The target is a bacterial bleomycin resistance protein, from a family that protects cells by sequestering the antibiotic. The site considered here combines a patch of β-strand surface with the loops beside it.

Target sequence: MERIGLGHAVPVLRVRDADAAARFYVDHLGFARDWEHRFAPELPLYLQVVRGDCTLHLSEHEGDGTPHAAVWIAVDDVHALHADLHARGVDATVDEDAPGGATLTVEDPDGNQLRFCRPA

Starting binder, a 72-residue miniprotein: RSYLELFAPGARNRAEAMRGLHHAVERMREQGLPEREVDESLAEIKEYAREHGFGPLSDAIFDAAKEFVLRR

The two are predicted to dock like this:
Amino acid sequence: MERIGLGHAVPVLRVRDADAAARFYVDHLGFARDWEHRFAPELPLYLQVVRGDCTLHLSEHEGDGTPHAAVWIAVDDVHALHADLHARGVDATVDEDAPGGATLTVEDPDGNQLRFCRPA
Amino acid sequence: RSYLELFAPGARNRAEAMRGLHHAVERMREQGLPEREVDESLAEIKEYAREHGFGPLSDAIFDAAKEFVLRR
């Protein structure tokens, strides 16, 4: 009997300014811009960014995605990530006492939280 | 004559569904469809996407598509 498998989730995050969000995710968090879509230059942008196995969608469409979302992202070494992000200019804090283990929380320009933690 | 045919062949994920929707609305704009016909065509595409489950698009994206077709 085959199991029903689910793939990786792709969070859809609401952003007000995709250029500012792209700078944050690409330049400061080391993501890569994968693809984007816009019907016209004055209309909302929808953007996919990727780092490793982590895929996020960033949407300027009002009503698409959840504003002020929080997403949990698995990372093998939270402190190594902290050092990497610090070198990129990110002022973030590792909470050594978080209930699930050391957690690095980063907030994007739109108030979305990325919570990086080593899986159990 | 069916704008759905421009959408359906490639709609396997959200990126491809968005591209197919964009292709369909570019054709609607080129043909100068009146608003009622744009609404009918977009509703057909939206219902198809729901029924086949292969790249659901949000209402916000359809609102942007309609704005693109109808703007001057």

The target's strands contribute Trp35, His37, Tyr46 and His57, and its loops contribute Arg38, Phe39, Ala40, Glu42, Leu43, Pro44 and the stretch from His61 to Asp64. The starting binder meets this site mainly with helices 2 and 4, both of which touch the target's Phe39. All structures, and the direction of every change in binding, are computational predictions that no measurement has confirmed. Each step is compared with the parent, meaning the best design up to that point.

## Step 1: position 56

Changing the binder's proline 56 to alanine scores above the starting design, and the variant becomes the parent. This loop residue makes no persistent contact with the target in either form, but the nearby binder Ser58 now rests against the target's Asp64. Removing the proline ring frees the backbone, which may let the loop settle closer to the target.

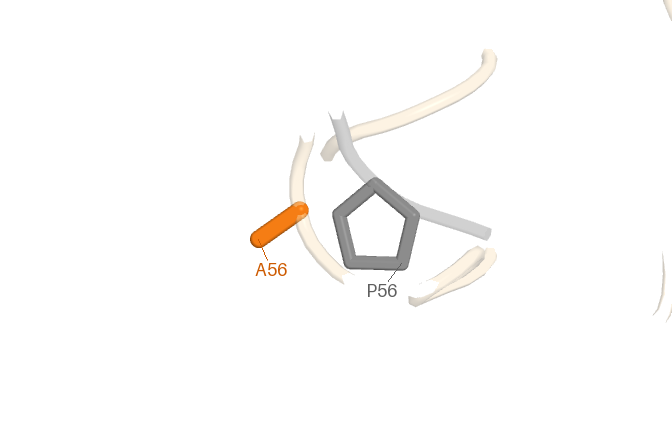
The change of proline 56 to alanine, with no target residue near enough to draw; in the close-ups, old side chains are gray, new ones orange and target residues blue. The close-ups each come from a single predicted structure, whose polar contacts are dashed; the discussion ignores those that don't recur across predictions.

## Step 2: positions 60 and 65

Together, alanine 60 to leucine and alanine 65 to tyrosine score far below the parent and are discarded. Both lie in helix 4, where Ala60 touches the target's His61 and Ala65 its Phe39. The variant has no reliably predicted binding arrangement. Added bulk on a closely fitted helix face is a plausible cause, but the effects of the two changes cannot be separated.

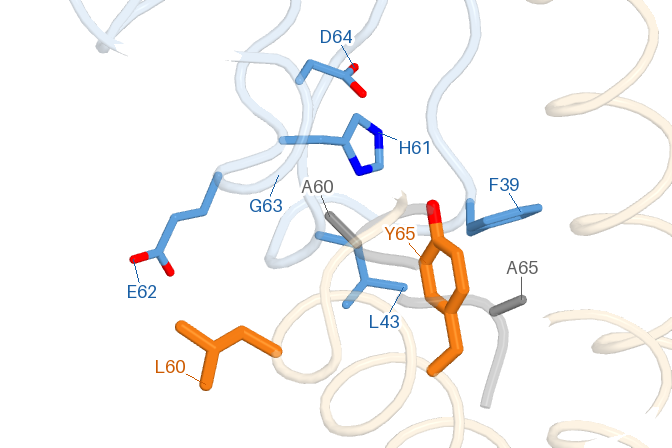
Alanine 60 to leucine and alanine 65 to tyrosine, with target Phe39, Leu43, His61, Glu62, Gly63 and Asp64.

## Step 3: position 15

Alanine 15 to arginine, in helix 2, is computed to be favorable and is carried forward. The residue lies against the target's Trp35 both before and after. Arginine can cover more of an indole ring than a methyl group can, and its positive charge suits an aromatic face, so a fuller version of the same contact probably accounts for the gain.

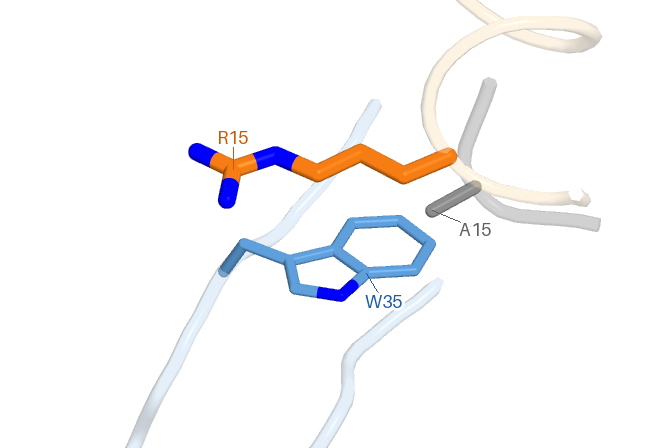
Alanine 15 to arginine, beside target Trp35.

## Step 4: position 65

With alanine 65 changed to lysine, the design scores far below the parent, which is retained. Alanine's contact with the target's Phe39 gives way to a complex that cannot be modelled with confidence. The long, charged side chain probably finds too little room beside the ring.

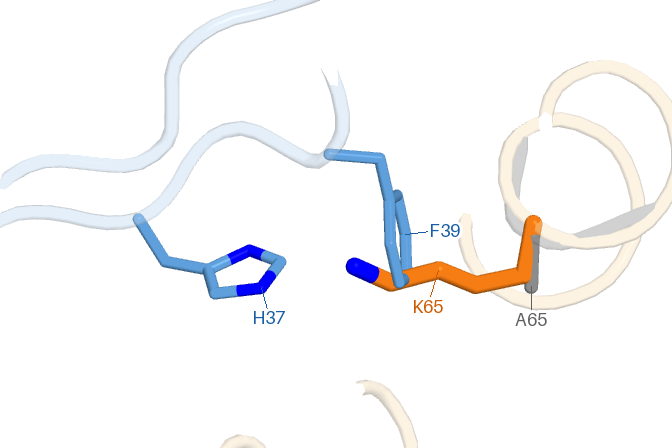
Alanine 65 to lysine, with the variant superposed on the earlier design's pose near target His37 and Phe39.

## Step 5: position 21

Leucine 21 to tyrosine is computed to be strongly unfavorable and is dropped. In the parent, Leu21 of helix 2 gives the target's Phe39 an aliphatic surface to rest on, whereas the variant has no dependable placement on the target. A longer, rigid ring with a polar tip may not fit the space that leucine fills.

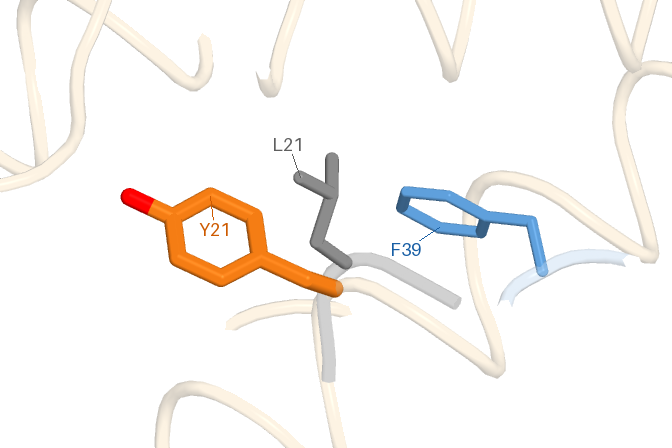
Leucine 21 to tyrosine, overlaid on the earlier design's pose beside target Phe39.

## Step 6: positions 14 and 68

The combination of arginine 14 to glutamine and phenylalanine 68 to leucine scores below the parent and is not kept. In the parent, Arg14 of helix 2 lies against the target's Tyr46 and His57 and hydrogen-bonds to both, while the shorter glutamine only grazes its Trp35. In helix 4, Leu68 still touches the target's Phe39 but no longer reaches its Ala40.

Elsewhere, the binder's Val25 loses the target's Phe39, and the binder's Ala56 gains a contact with the target's Tyr46. Both changes remove interactions, so either or both could be responsible.

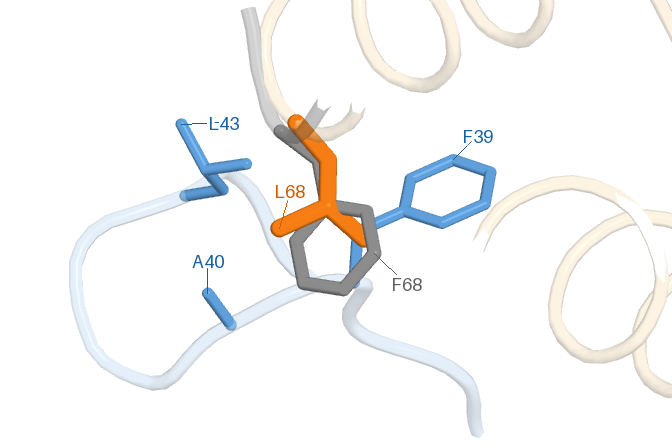
Phenylalanine 68 to leucine, with target Phe39, Ala40 and Leu43.

## Step 7: position 65

Alanine 65 to valine also scores far below the parent and is rejected. No trustworthy complex is predicted for it. Valine is uncharged and only modestly larger than alanine, which suggests that the space next to the target's Phe39 is very tight. Its branched side chain is also less suited to a helix.

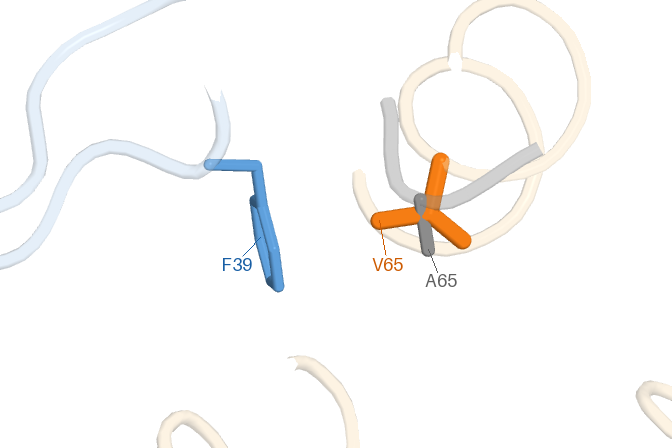
Alanine 65 to valine, next to target Phe39.

## Step 8: position 71

Replacing arginine 71 with tyrosine scores about level with the parent, which stays in place. Arg71, in the binder's C-terminal tail, touches the target's Glu42 and forms a salt bridge with it, while tyrosine makes no lasting contact. The ion pair therefore seems to add little to predicted binding, as is common where water competes for charges at the edge of an interface.

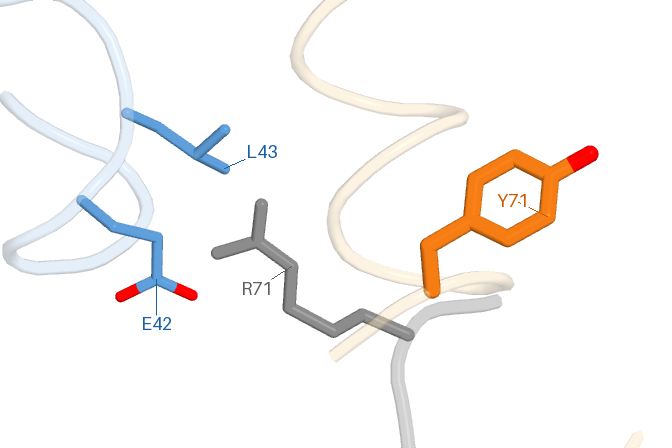
Arginine 71 to tyrosine, with target Glu42 and Leu43.

## Step 9: position 60

Alanine 60 to glutamate is computed to be unfavorable and is not adopted. The residue's contact moves from the target's His61 to its Glu62 and Gly63, and the neighboring binder Ile61 loses the contact it has with the target's Tyr46 in the parent. Helix 4 may be slightly displaced, and an acidic side chain is a poor match for a target loop that already carries Glu62 and Asp64.

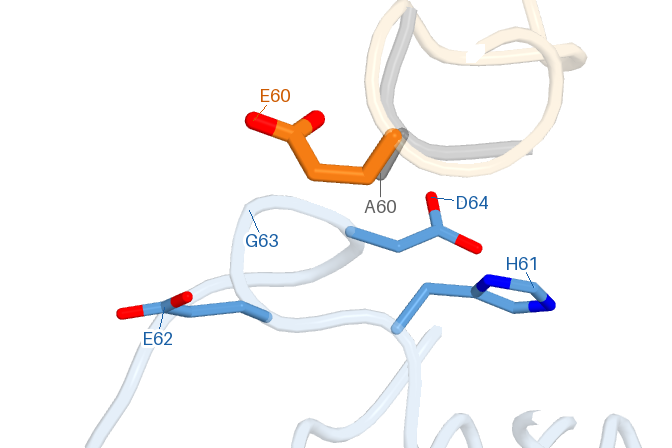
Alanine 60 to glutamate, facing target His61, Glu62, Gly63 and Asp64.

## Step 10: position 60

A change of alanine 60 to serine likewise scores below the parent and is set aside. Serine keeps the contact with the target's His61, touches its Glu62 and hydrogen-bonds to that residue's backbone. As with glutamate, however, the binder's Ile61 loses the target's Tyr46. Charge and bulk thus cannot be the whole explanation at this position, and the new hydrogen bond apparently does not repay a disturbance of the adjacent packing.

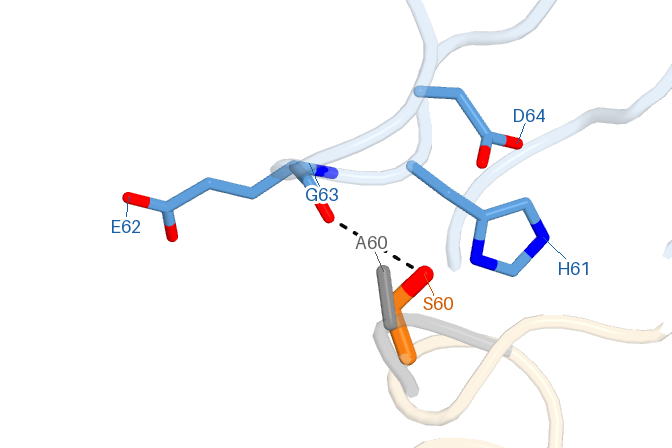
Alanine 60 to serine, facing target His61, Glu62, Gly63 and Asp64.

## Step 11: positions 65 and 71

Alanine 65 to leucine, paired with arginine 71 to threonine, is computed to be strongly unfavorable, and the parent is unchanged. The parent's contacts at these positions, with the target's Phe39 and Glu42 respectively, have no reliable counterpart because the variant's placement is uncertain. Leucine is the likelier cause, given the earlier results at position 65 and the tolerated loss of Arg71, although this step does not isolate it.

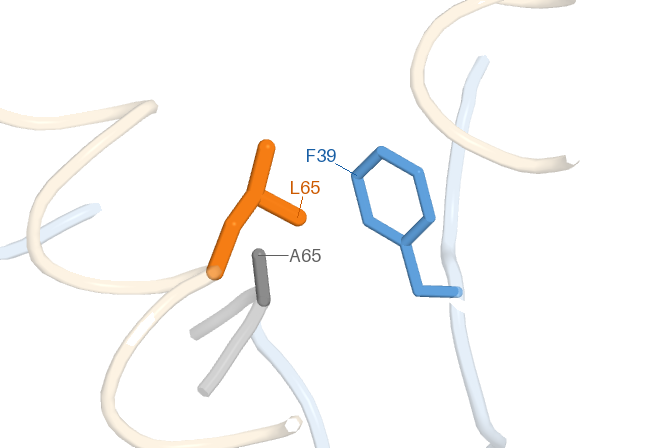
Alanine 65 to leucine, next to target Phe39.

## Step 12: positions 41 and 64

Changing serine 41 to glutamate and alanine 64 to serine gives a design that scores above the parent and replaces it. Position 41, in helix 3, has no stable contact with the target before or after. In helix 4, Ser64 preserves alanine's contact with the target's Phe39 and adds a hydrogen bond to its His61. The binder's Ala60 also gains contacts with the target's Gly63 and Asp64.

A hydroxyl that finds a partner while adding little bulk is an attractive explanation, but Glu41 may also contribute through the binder's fold or charge.

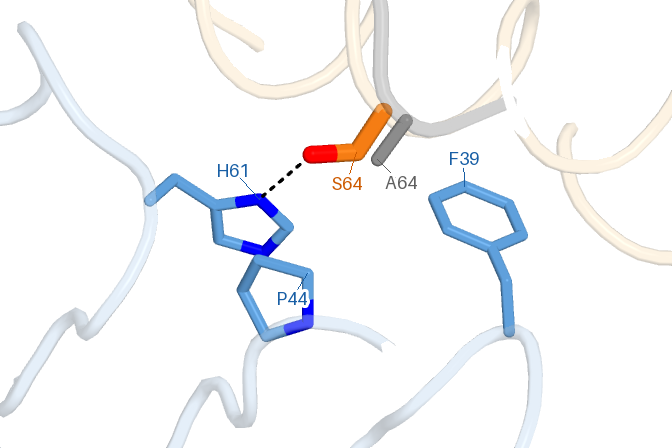
Alanine 64 to serine, with target Phe39, Pro44 and His61.

## Step 13: position 60

Alanine 60 to valine scores below the new parent and is discarded. Valine touches the same target residues as alanine, namely His61, Gly63 and Asp64, but the hydrogen bond between the binder's Ser64 and the target's His61 disappears. Each single change at position 60 has now cost a contact made by a neighboring residue, suggesting that alanine best allows helix 4 to seat against this loop.

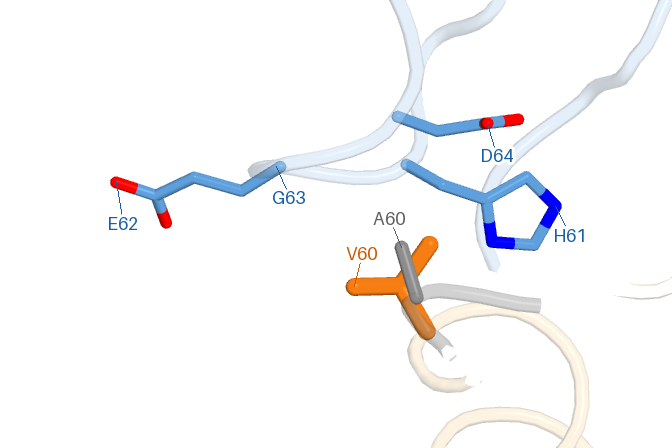
Alanine 60 to valine, facing target His61, Glu62, Gly63 and Asp64.

## Step 14: positions 64 and 68

Returning serine 64 to alanine while changing phenylalanine 68 to leucine is computed to be unfavorable, so the parent stands. Both residues still touch the target's Phe39. Ala64, however, cannot hydrogen-bond to the target's His61, and Leu68 gives up the contacts that phenylalanine makes with its Ala40 and Leu43. The binder's Ser58 gains a packing contact with the target's Asp64, evidently without compensating. The decline cannot be assigned to either change alone.

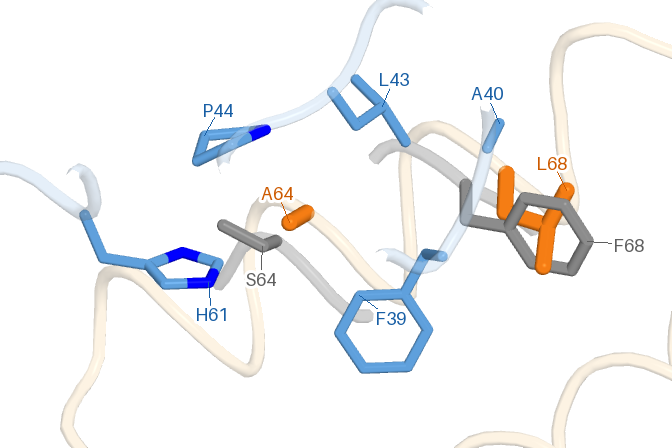
Serine 64 to alanine and phenylalanine 68 to leucine, with target Phe39, Ala40, Leu43, Pro44 and His61.

## Step 15: position 58

The variant with serine 58 changed to lysine scores far below the parent and is not retained. Ser58, in the loop before helix 4, hydrogen-bonds to the target's Asp64. Lysine touches that aspartate but forms neither a hydrogen bond nor a salt bridge with it. The geometry seems to suit a short hydroxyl side chain, and an opposite charge is no substitute, although the lost bond may not explain the full size of the drop.

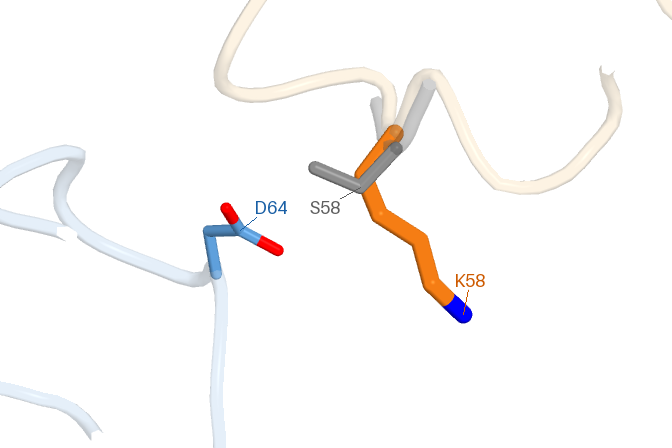
Serine 58 to lysine, beside target Asp64.

## Step 16: position 65

Alanine 65 to phenylalanine is computed to be strongly unfavorable and is abandoned. Although two phenyl rings can stack well, alanine's contact with the target's Phe39 is replaced by an uncertain complex. Lack of space is again the simplest reading.

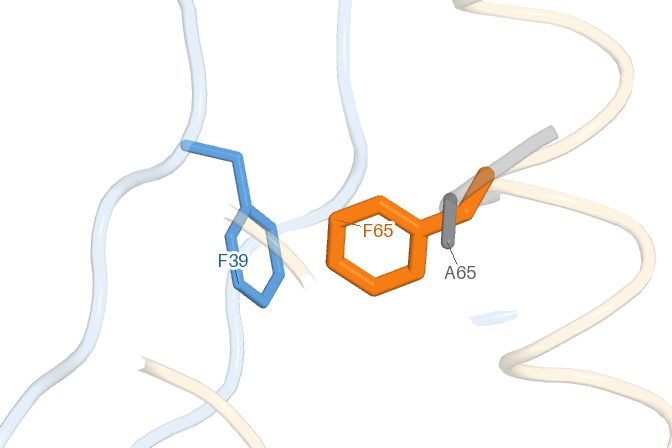
Alanine 65 to phenylalanine, next to target Phe39.

## Step 17: positions 21 and 68

Introduced together, leucine 21 to tryptophan and phenylalanine 68 to isoleucine score far below the parent, and neither is carried forward. Both original residues touch the target's Phe39, with Phe68 also covering its Ala40 and Leu43. No convincing bound arrangement emerges for the variant. Tryptophan may crowd the site, as proposed for tyrosine at position 21, while isoleucine may leave it underfilled, but their shares are unknown.

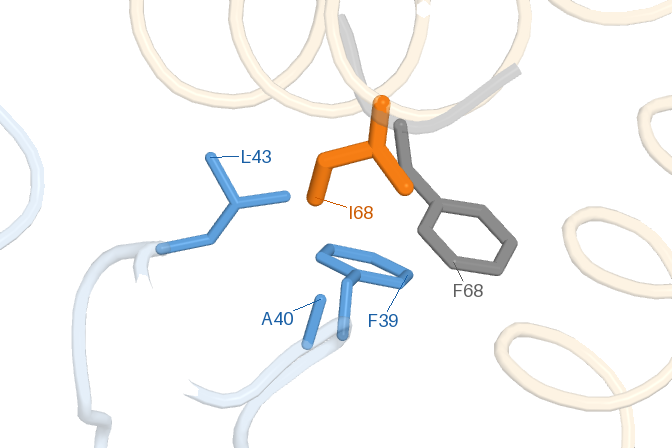
Phenylalanine 68 to isoleucine, with the variant placed on the earlier design's pose near target Phe39, Ala40 and Leu43.

## Step 18: position 18

Methionine 18 to phenylalanine scores above the parent and is adopted. This helix 2 residue keeps methionine's contacts with the target's His37 and Tyr46 and extends to its Trp35. These strand residues form an aromatic patch, which a broad, rigid ring probably covers better than a flexible methionine does.

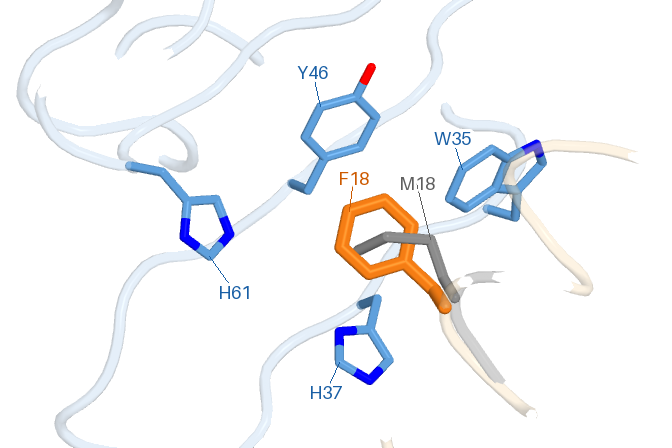
Methionine 18 to phenylalanine, with target Trp35, His37, Tyr46 and His61.

## Step 19: position 65

On its own, alanine 65 to leucine scores far below the parent and is rejected. Here a complex is predicted, with leucine touching the target's Phe39 as alanine does. The binder's Phe18 gains a contact with that ring, but its Val25 and Ser64 lose theirs, and its Glu67 loses the target's Leu43. This pattern suggests that the larger side chain pushes the surrounding interface out of register, consistent with the other changes at position 65.

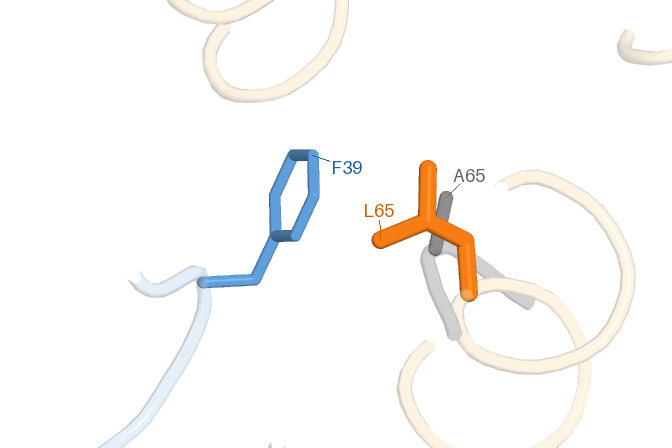
Alanine 65 to leucine, beside target Phe39.

## The resulting design

The best design is the one from step 18, which scores far above the start and has a confidently predicted interface. It carries alanine 15 to arginine, methionine 18 to phenylalanine, serine 41 to glutamate, proline 56 to alanine and alanine 64 to serine.

Final binder sequence: RSYLELFAPGARNRREAFRGLHHAVERMREQGLPEREVDEELAEIKEYAREHGFGALSDAIFDSAKEFVLRR

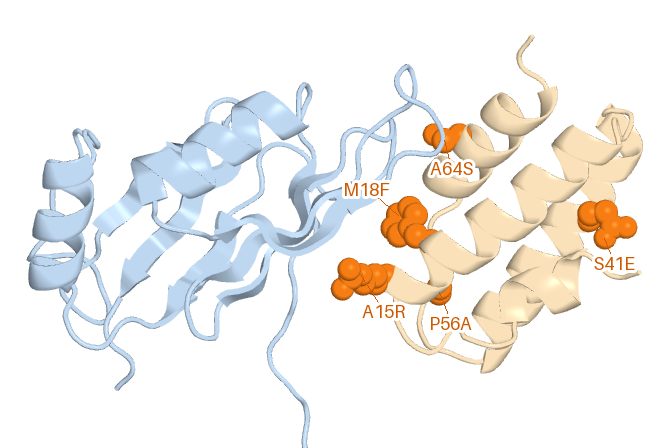
The whole final complex, with the target in pale blue, the binder in pale orange and the side chains that differ from the start as orange spheres.

## What the predictions favor at this site

The predictions favor a close enclosure of the target's Phe39 by the binder's Leu21, His22, Val25, Ile61, Ser64, Ala65 and Phe68. Position 65 is best left as alanine, since every larger residue tried is strongly unfavorable, and position 21 prefers leucine to a large aromatic ring. Phe68 also reaches the target's Ala40 and Leu43 and appears worth keeping, although its replacements are tested only alongside other changes.

The target's aromatic strand patch rewards larger side chains: arginine at binder position 15 against Trp35, and phenylalanine at position 18 across Trp35, His37 and Tyr46. The final design also retains Arg14 against the target's Tyr46, and His22, which hydrogen-bonds to the target's His37 and to the backbone of its Phe39.

Along the target's loop from His61 to Asp64, the models favor small binder residues. Ser58 hydrogen-bonds to the target's Asp64, Ser64 does so to its His61, and Ala60 fits closely against the loop. Lysine at position 58 and glutamate, serine or valine at position 60 are best avoided. Alanine is preferred to proline at position 56, apparently for indirect reasons, while the salt bridge from Arg71 to the target's Glu42 seems dispensable.